# A nanobody against a Pseudomonas oxidoreductase, one substitution at a time

How does a binder grip a surface where oily and charged groups lie side by side? This site, on an SDR family NAD(P)-dependent oxidoreductase from Pseudomonas, spans a helix and the neighbouring strands and loops. Its nonpolar patches invite burial, but any charge buried with them needs a partner to replace the water it loses.

Target sequence: MTSTIAIITGAAQGIGAAIARRFVQEGCFVYVTDVNDVLGRATVTALGDRACYLHLDVRSEEDWQRVTTHVLEAHGRLDVVVNNAGITGFEQGAAQHDPEHA

Starting nanobody (VHH) sequence: QVQLVESGGGLVQAGGTLKLSCAASGSISDADAMAWYRQAPGKQRELVASITSKGFTDYADSVKGRFTISKDNAENTLYLRMNSLKPEDTAVYYCKAIRTTREDLDKYWGQGTQVTVSS

In silico complex, binder last:
Amino acid sequence: MTSTIAIITGAAQGIGAAIARRFVQEGCFVYVTDVNDVLGRATVTALGDRACYLHLDVRSEEDWQRVTTHVLEAHGRLDVVVNNAGITGFEQGAAQHDPEHA
Amino acid sequence: QVQLVESGGGLVQAGGTLKLSCAASGSISDADAMAWYRQAPGKQRELVASITSKGFTDYADSVKGRFTISKDNAENTLYLRMNSLKPEDTAVYYCKAIRTTREDLDKYWGQGTQVTVSS
Repeated sequence: MTSTIAIITGAAQGIGAAIARRFVQEGCFVYVTDVNDVLGRATVTALGDRACYLHLDVRSEEDWQRVTTHVLEAHGRLDVVVNNAGITGFEQGAAQHDPEHA
Repeated sequence: QVQLVESGGGLVQAGGTLKLSCAASGSISDADAMAWYRQAPGKQRELVASITSKGFTDYADSVKGRFTISKDNAENTLYLRMNSLKPEDTAVYYCKAIRTTREDLDKYWGQGTQVTVSS
């Protein structure tokens, strides 16, 4: 019983949390990642047993290495990364901060 | 420091069943996941099965449908029930606690338990 394993950035609230909810509804196992640990843990509690919270600052190479290592150790694979924190920085019609290119 | 002790291995005929246990010396309730790995002589250690803190399970393709991972947080014990064993399952089996901090958790390999499946 192999589920799709996903990481979603900026997923503690807002659009990111909505994406996480949709992925869980589609049968994925989702890593909700954010810098706001309190909101992130609350979101994961609401999503049930197909979600897990990990702290991730998208600007930090160390955080990316820690998160991806964790996911690979736990599942042996990582299928999808949704960089929502970067997406909110690239919304249509406006240039915004992009943590991955800072 | 939490220590992990694997047990339940042994010699078994092909088609047989074994149940492995992994006893922890401290609480495992705060681990993000627990997993079983195995290593055959001359090969790299590979993930066999994992279970998250909330009970979501994942399996290597080679063991799907044959192996079942479970845990008992009250007993601080991880299990692996192995059915329909094949000679290819022969390996030393290890358990591991997976947490967000790499330094502490990366050092939690036990001695392992030998599983030998004869044809």

All structures and changes in binding described here come from computation, not experiment. Residues are numbered sequentially along each chain, not by an antibody scheme.

At the start, the binder's CDR2 loop lies against the target's Phe29 and His75, while CDR1 and CDR3 meet the helix bearing His70, Glu73 and Ala74. Each round alters the best design so far, and every substitution is in the binder.

## Round 1: D58G

D58G, in CDR2, is predicted to bind worse. Asp58 hydrogen-bonds to the target's His75 and forms a salt bridge with Arg77. Glycine has no side chain for either job, which may explain why the variant has no reliable pose.

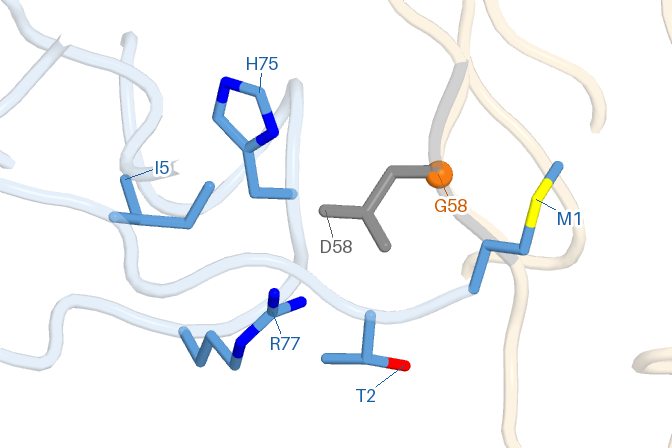
D58G overlaid on the earlier pose near His75 and Arg77, with the old side chain gray, the new one orange and target residues blue. Dashes in these pictures mark polar contacts in a single prediction; the discussion ignores those that don't recur across predictions.

## Round 2: D32P

The CDR1 substitution D32P ranks lower. Asp32 rests against the target's His70, whereas the proline variant cannot be placed with confidence. Proline restricts the backbone and removes an amide hydrogen, so the cost may lie in loop shape.

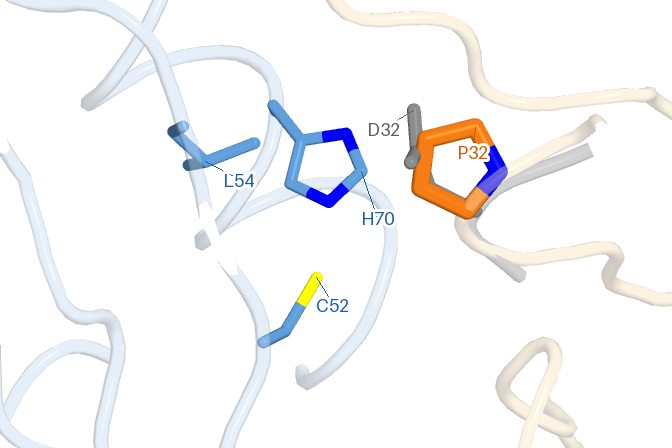
D32P beside the target's Leu54 and His70.

## Round 3: S50G

Predicted affinity is far lower with S50G, in CDR2. Ser50 hydrogen-bonds to the backbone of the target's Ala74. Glycine removes the hydroxyl and adds flexibility, either of which could account for the absence of a dependable pose.

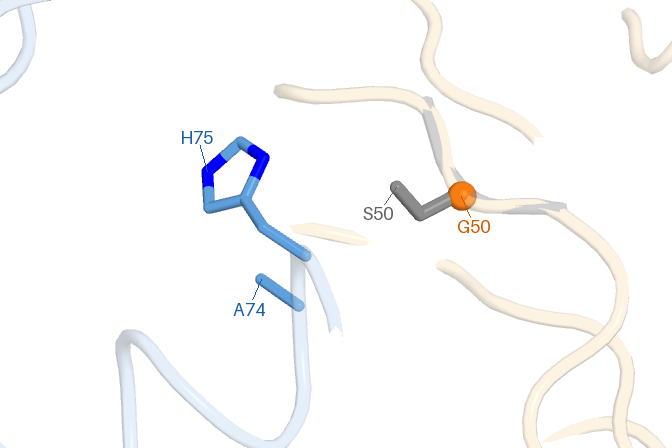
S50G overlaid on the earlier pose near Ala74 and His75.

## Round 4: A33G

A33G, in CDR1, is predicted to be highly damaging. Ala33 only grazes the target's Ala74, yet without its methyl group no clear binding mode emerges. That methyl may fill a small space or steady the binder's own backbone.

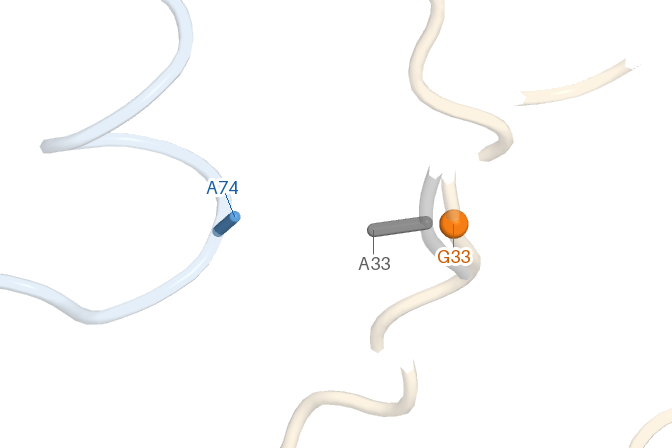
A33G overlaid on the earlier pose near Ala74.

## Round 5: D104S

D104S, in CDR3, is predicted to be beneficial and is carried forward. Asp104 has no lasting contact with the target, and Ser104 merely brushes Arg66. Elsewhere, the binder's Phe56 gains packing against the target's Ile5. The contacts at position 104 do little to explain the gain.

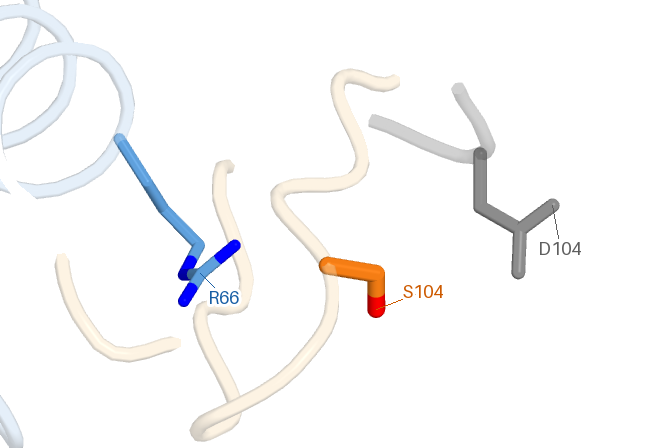
D104S near Arg66, with the old binder overlaid on the new pose.

## Round 6: I98E

With I98E in CDR3, the nanobody is predicted to bind much worse. Ile98 lies against the target's His70 and Glu73, and the variant's position is uncertain. Glutamate would trade a hydrocarbon surface for a negative charge beside Glu73, a likely source of repulsion.

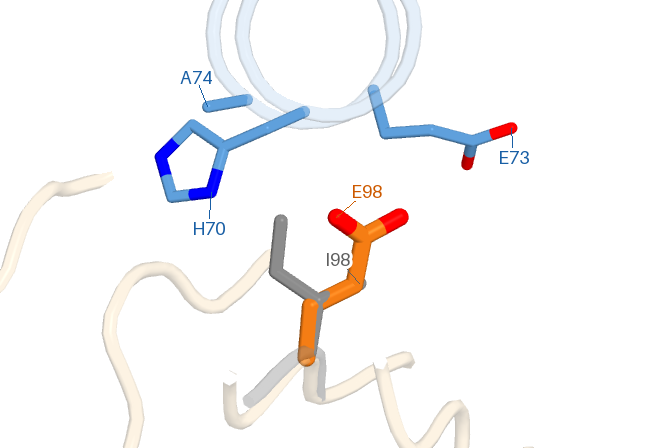
I98E overlaid on the earlier pose near His70, Glu73 and Ala74.

## Round 7: A33V

A33V ranks higher and joins D104S in the best design so far. Valine, like alanine in the preceding design, sits against the target's Ala74. The binder's Asp58 regains its hydrogen bond to His75, while Phe56 loses contact with Ile5 and Ile98 with His70. Taken with A33G, this suggests that a little more nonpolar bulk suits position 33.

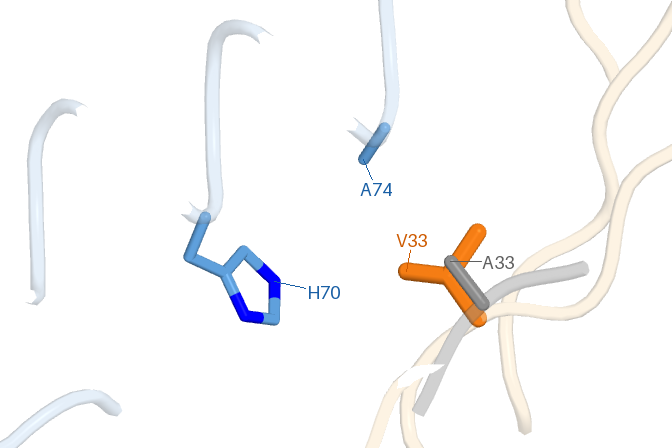
A33V beside the target's His70 and Ala74.

## Round 8: I98V and T100I

Together, the CDR3 substitutions I98V and T100I are predicted to be strongly deleterious. Ile98 contacts the target's Glu73, while Thr100 nestles against Leu54 and Arg66 and hydrogen-bonds to His70. No trustworthy pose remains. Valine shortens one side chain and isoleucine removes the other's hydroxyl, but their effects cannot be separated.

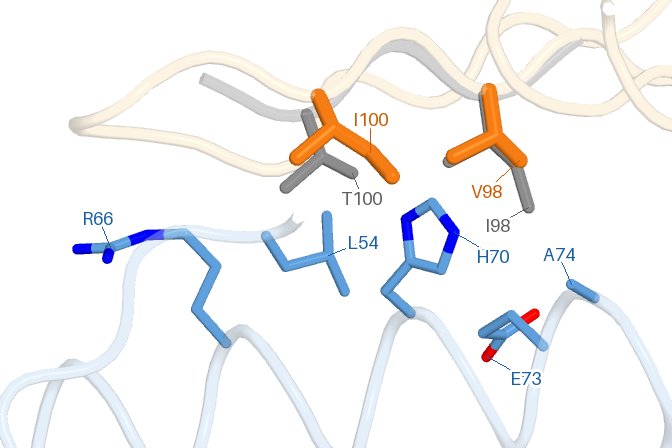
I98V and T100I overlaid on the earlier pose near Leu54, Arg66, His70 and Glu73.

## Round 9: K107D

K107D, in CDR3, lowers predicted affinity sharply. Lys107 lies along the target's Glu73 and forms a salt bridge with it, whereas the variant finds no convincing pose. Reversing the charge probably turns attraction into repulsion, echoing I98E beside the same glutamate.

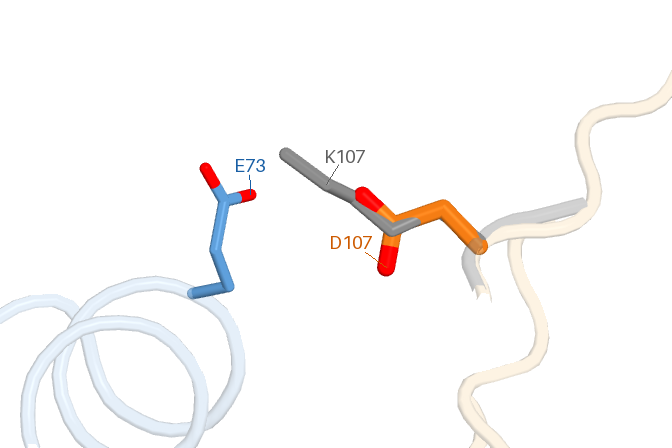
K107D overlaid on the earlier pose near Glu73.

## Round 10: S50G and F56L

The CDR2 pair S50G and F56L ranks far lower and yields no reliable pose. It removes both the hydroxyl of Ser50, which bonds to the backbone of the target's Ala74, and the Phe56 ring, which meets Phe29 and His75. S50G was already predicted to be very costly alone, so little can be concluded about leucine.

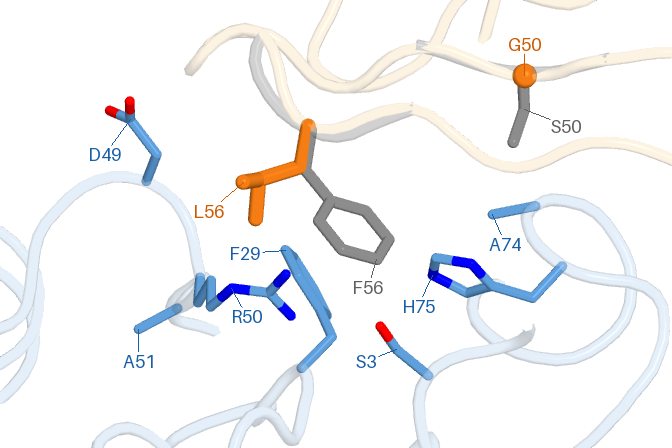
S50G and F56L overlaid on the earlier pose near Phe29, Ala74 and His75.

## Round 11: D58E

D58E is predicted to bind worse. Glutamate keeps both the hydrogen bond to the target's His75 and the salt bridge with Arg77, but the binder's Phe56 no longer packs against His75. The extra methylene may preserve the charge pairing at the expense of the neighbouring fit.

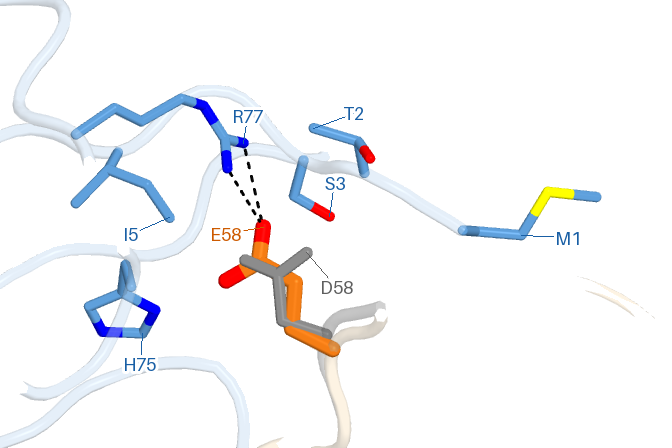
D58E beside the target's His75 and Arg77.

## Round 12: K54S and K107R

K54S in CDR2 and K107R in CDR3 are jointly predicted to be advantageous, and both are kept. Lys54 only packs against the target's Asp49, while serine holds that contact and adds a hydrogen bond to its backbone. Arg107 preserves lysine's packing and salt bridge with Glu73. The new hydrogen bond is a plausible contributor, though neither substitution is tested alone.

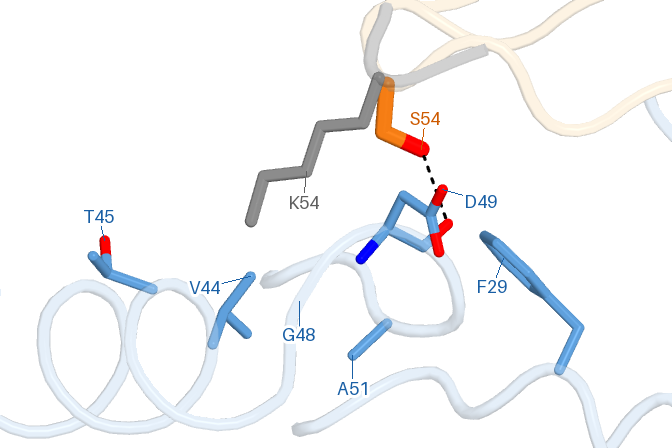
K54S beside the target's Phe29, Gly48 and Asp49.

## Round 13: D58E and T101I

Predicted affinity is much lower when D58E is combined with T101I in CDR3. Glu58 retains the salt bridge with the target's Arg77 but loses the hydrogen bond to His75. Thr101 makes a backbone hydrogen bond to Arg66, which Ile101 hardly reaches. New packing of the binder's Asp32 on His70 and Thr52 on Phe29 apparently cannot compensate. D58E alone cost less, but in an earlier design, so the share due to T101I is uncertain.

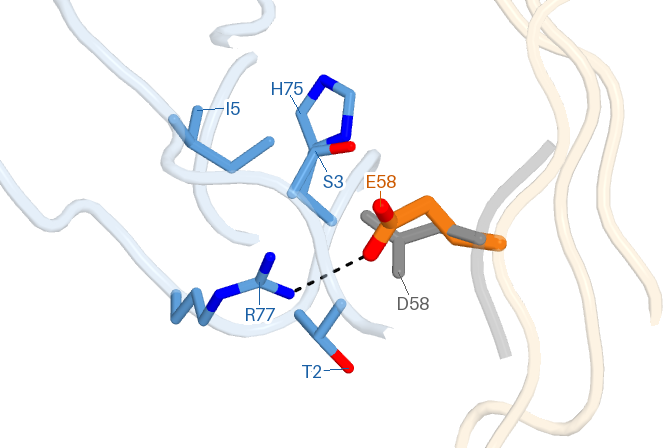
D58E beside the target's Thr2, His75 and Arg77.

## Round 14: F56I

F56I is predicted to bind far worse. In the best design so far, Phe56 fits among the target's Ser3, Ile5, Phe29, Arg50 and His75, and with isoleucine the complex is poorly defined. Hydrophobicity alone seems insufficient, as a branched chain cannot reproduce a broad, flat ring.

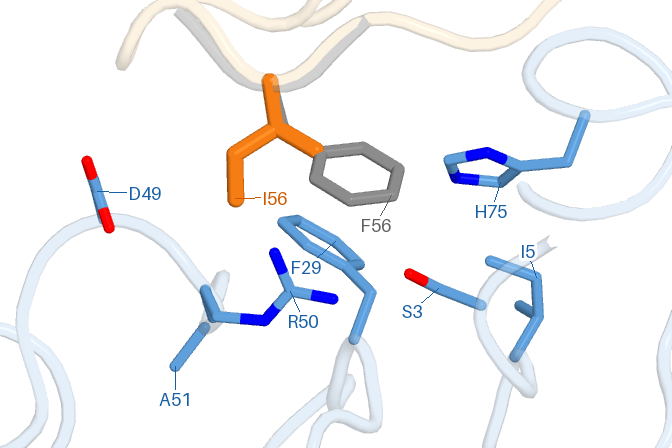
F56I overlaid on the earlier pose near Ile5, Phe29, Arg50 and His75.

## Round 15: F56Y and K96A

Combining F56Y with K96A in CDR3 is predicted to be severely damaging. The pose shifts, and Tyr56 leaves the patch around the target's Phe29 to lie against Arg21. Ala96 loses lysine's salt bridge with Glu73 and makes no stable contact. The added hydroxyl, the missing charge or both could be responsible.

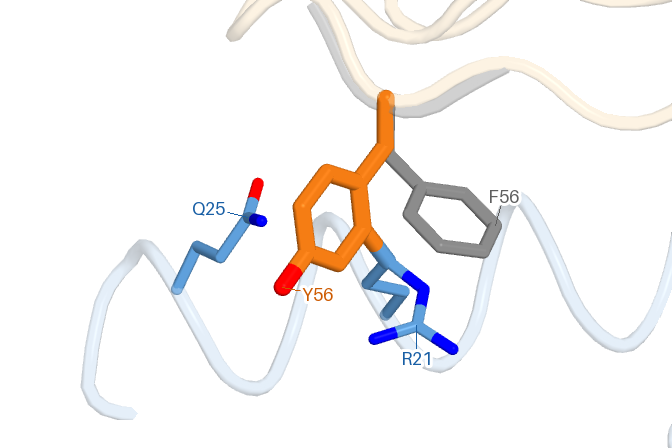
F56Y near Arg21 and Gln25, with the old binder overlaid on the new pose.

## Round 16: D58V

D58V ranks lower. Valine leans on the target's His75 but can neither hydrogen-bond to it nor pair with Arg77. With glycine and glutamate also predicted to be deleterious, position 58 appears to need both the charge and the short reach of aspartate.

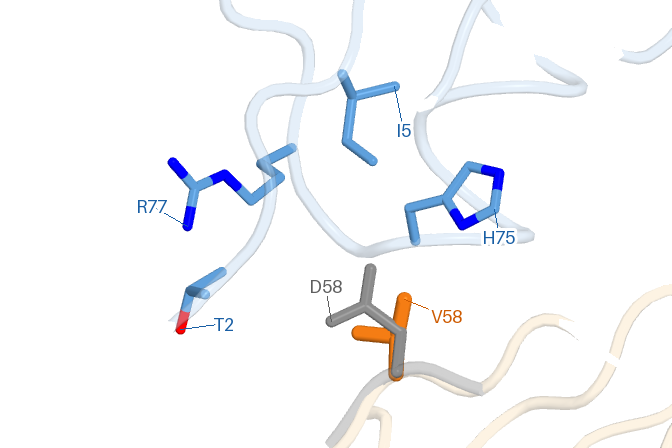
D58V beside the target's His75 and Arg77.

## Round 17: F56R

F56R is predicted to be very deleterious, and the variant has no well-defined pose. Arginine would replace the ring that meets the target's Ile5, Phe29 and His75 with a flexible cation near Arg50 and Arg77. Lost shape complementarity probably matters, as with isoleucine, and repulsion may add to it.

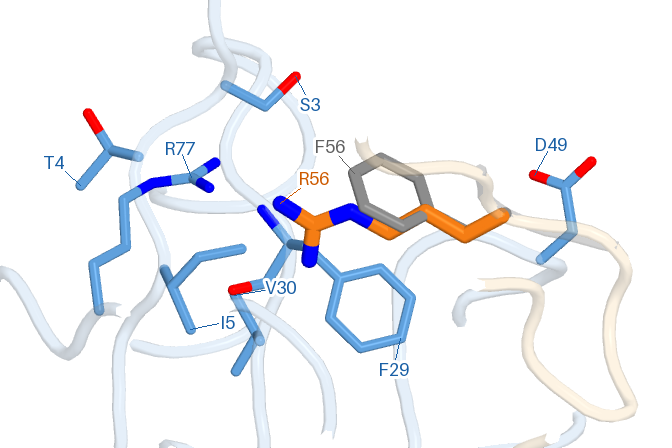
F56R overlaid on the earlier pose near Ile5, Phe29 and Arg77.

## The final design

The best design overall comes from round 12 and carries A33V, K54S, D104S and K107R. It is predicted to bind far better than the starting nanobody, with a confidently modelled interface.

Final sequence: QVQLVESGGGLVQAGGTLKLSCAASGSISDADVMAWYRQAPGKQRELVASITSSGFTDYADSVKGRFTISKDNAENTLYLRMNSLKPEDTAVYYCKAIRTTRESLDRYWGQGTQVTVSS

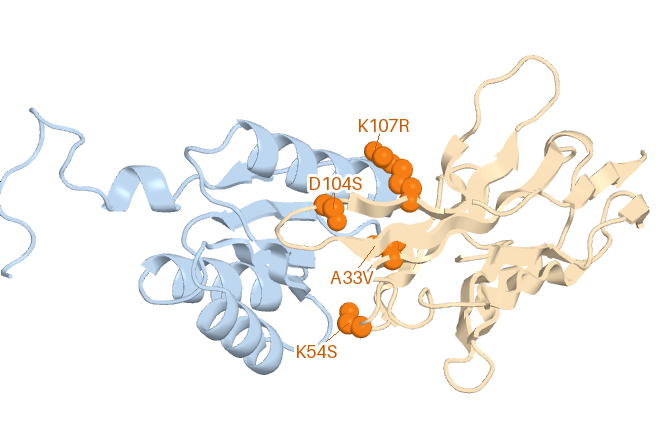
The final complex, with the target pale blue, the binder pale orange and side chains that differ from the start as orange spheres.

## What this target wants from a binder

In CDR2, the predictions favor phenylalanine at position 56, against the target's Ile5, Phe29 and His75, and aspartate at 58, paired with His75 and Arg77. Small hydroxyl side chains suit the nearby target backbone, with Ser50 bonding to Ala74 and, on less direct evidence, Ser54 to Asp49.

Along the target's helix, they favor the binder's Val33 against Ala74, and nonpolar Ile98 with cationic Lys96 and Arg107 around Glu73. Thr100 and Thr101 supply hydrogen bonds to His70 and Arg66, and serine is preferred to aspartate at 104. Other modelled contacts go untested, including the binder's Tyr37 with the Glu73 backbone, Leu47 with His75, Arg102 with Asp37 and Leu105 with the helix.

The predictions disfavor acidic side chains beside the target's Glu73, glycine at binder positions 33, 50 or 58, and proline at 32. They also warn against replacing the Phe56 ring or lengthening Asp58, where even similar chemistry seems unable to stand in for shape.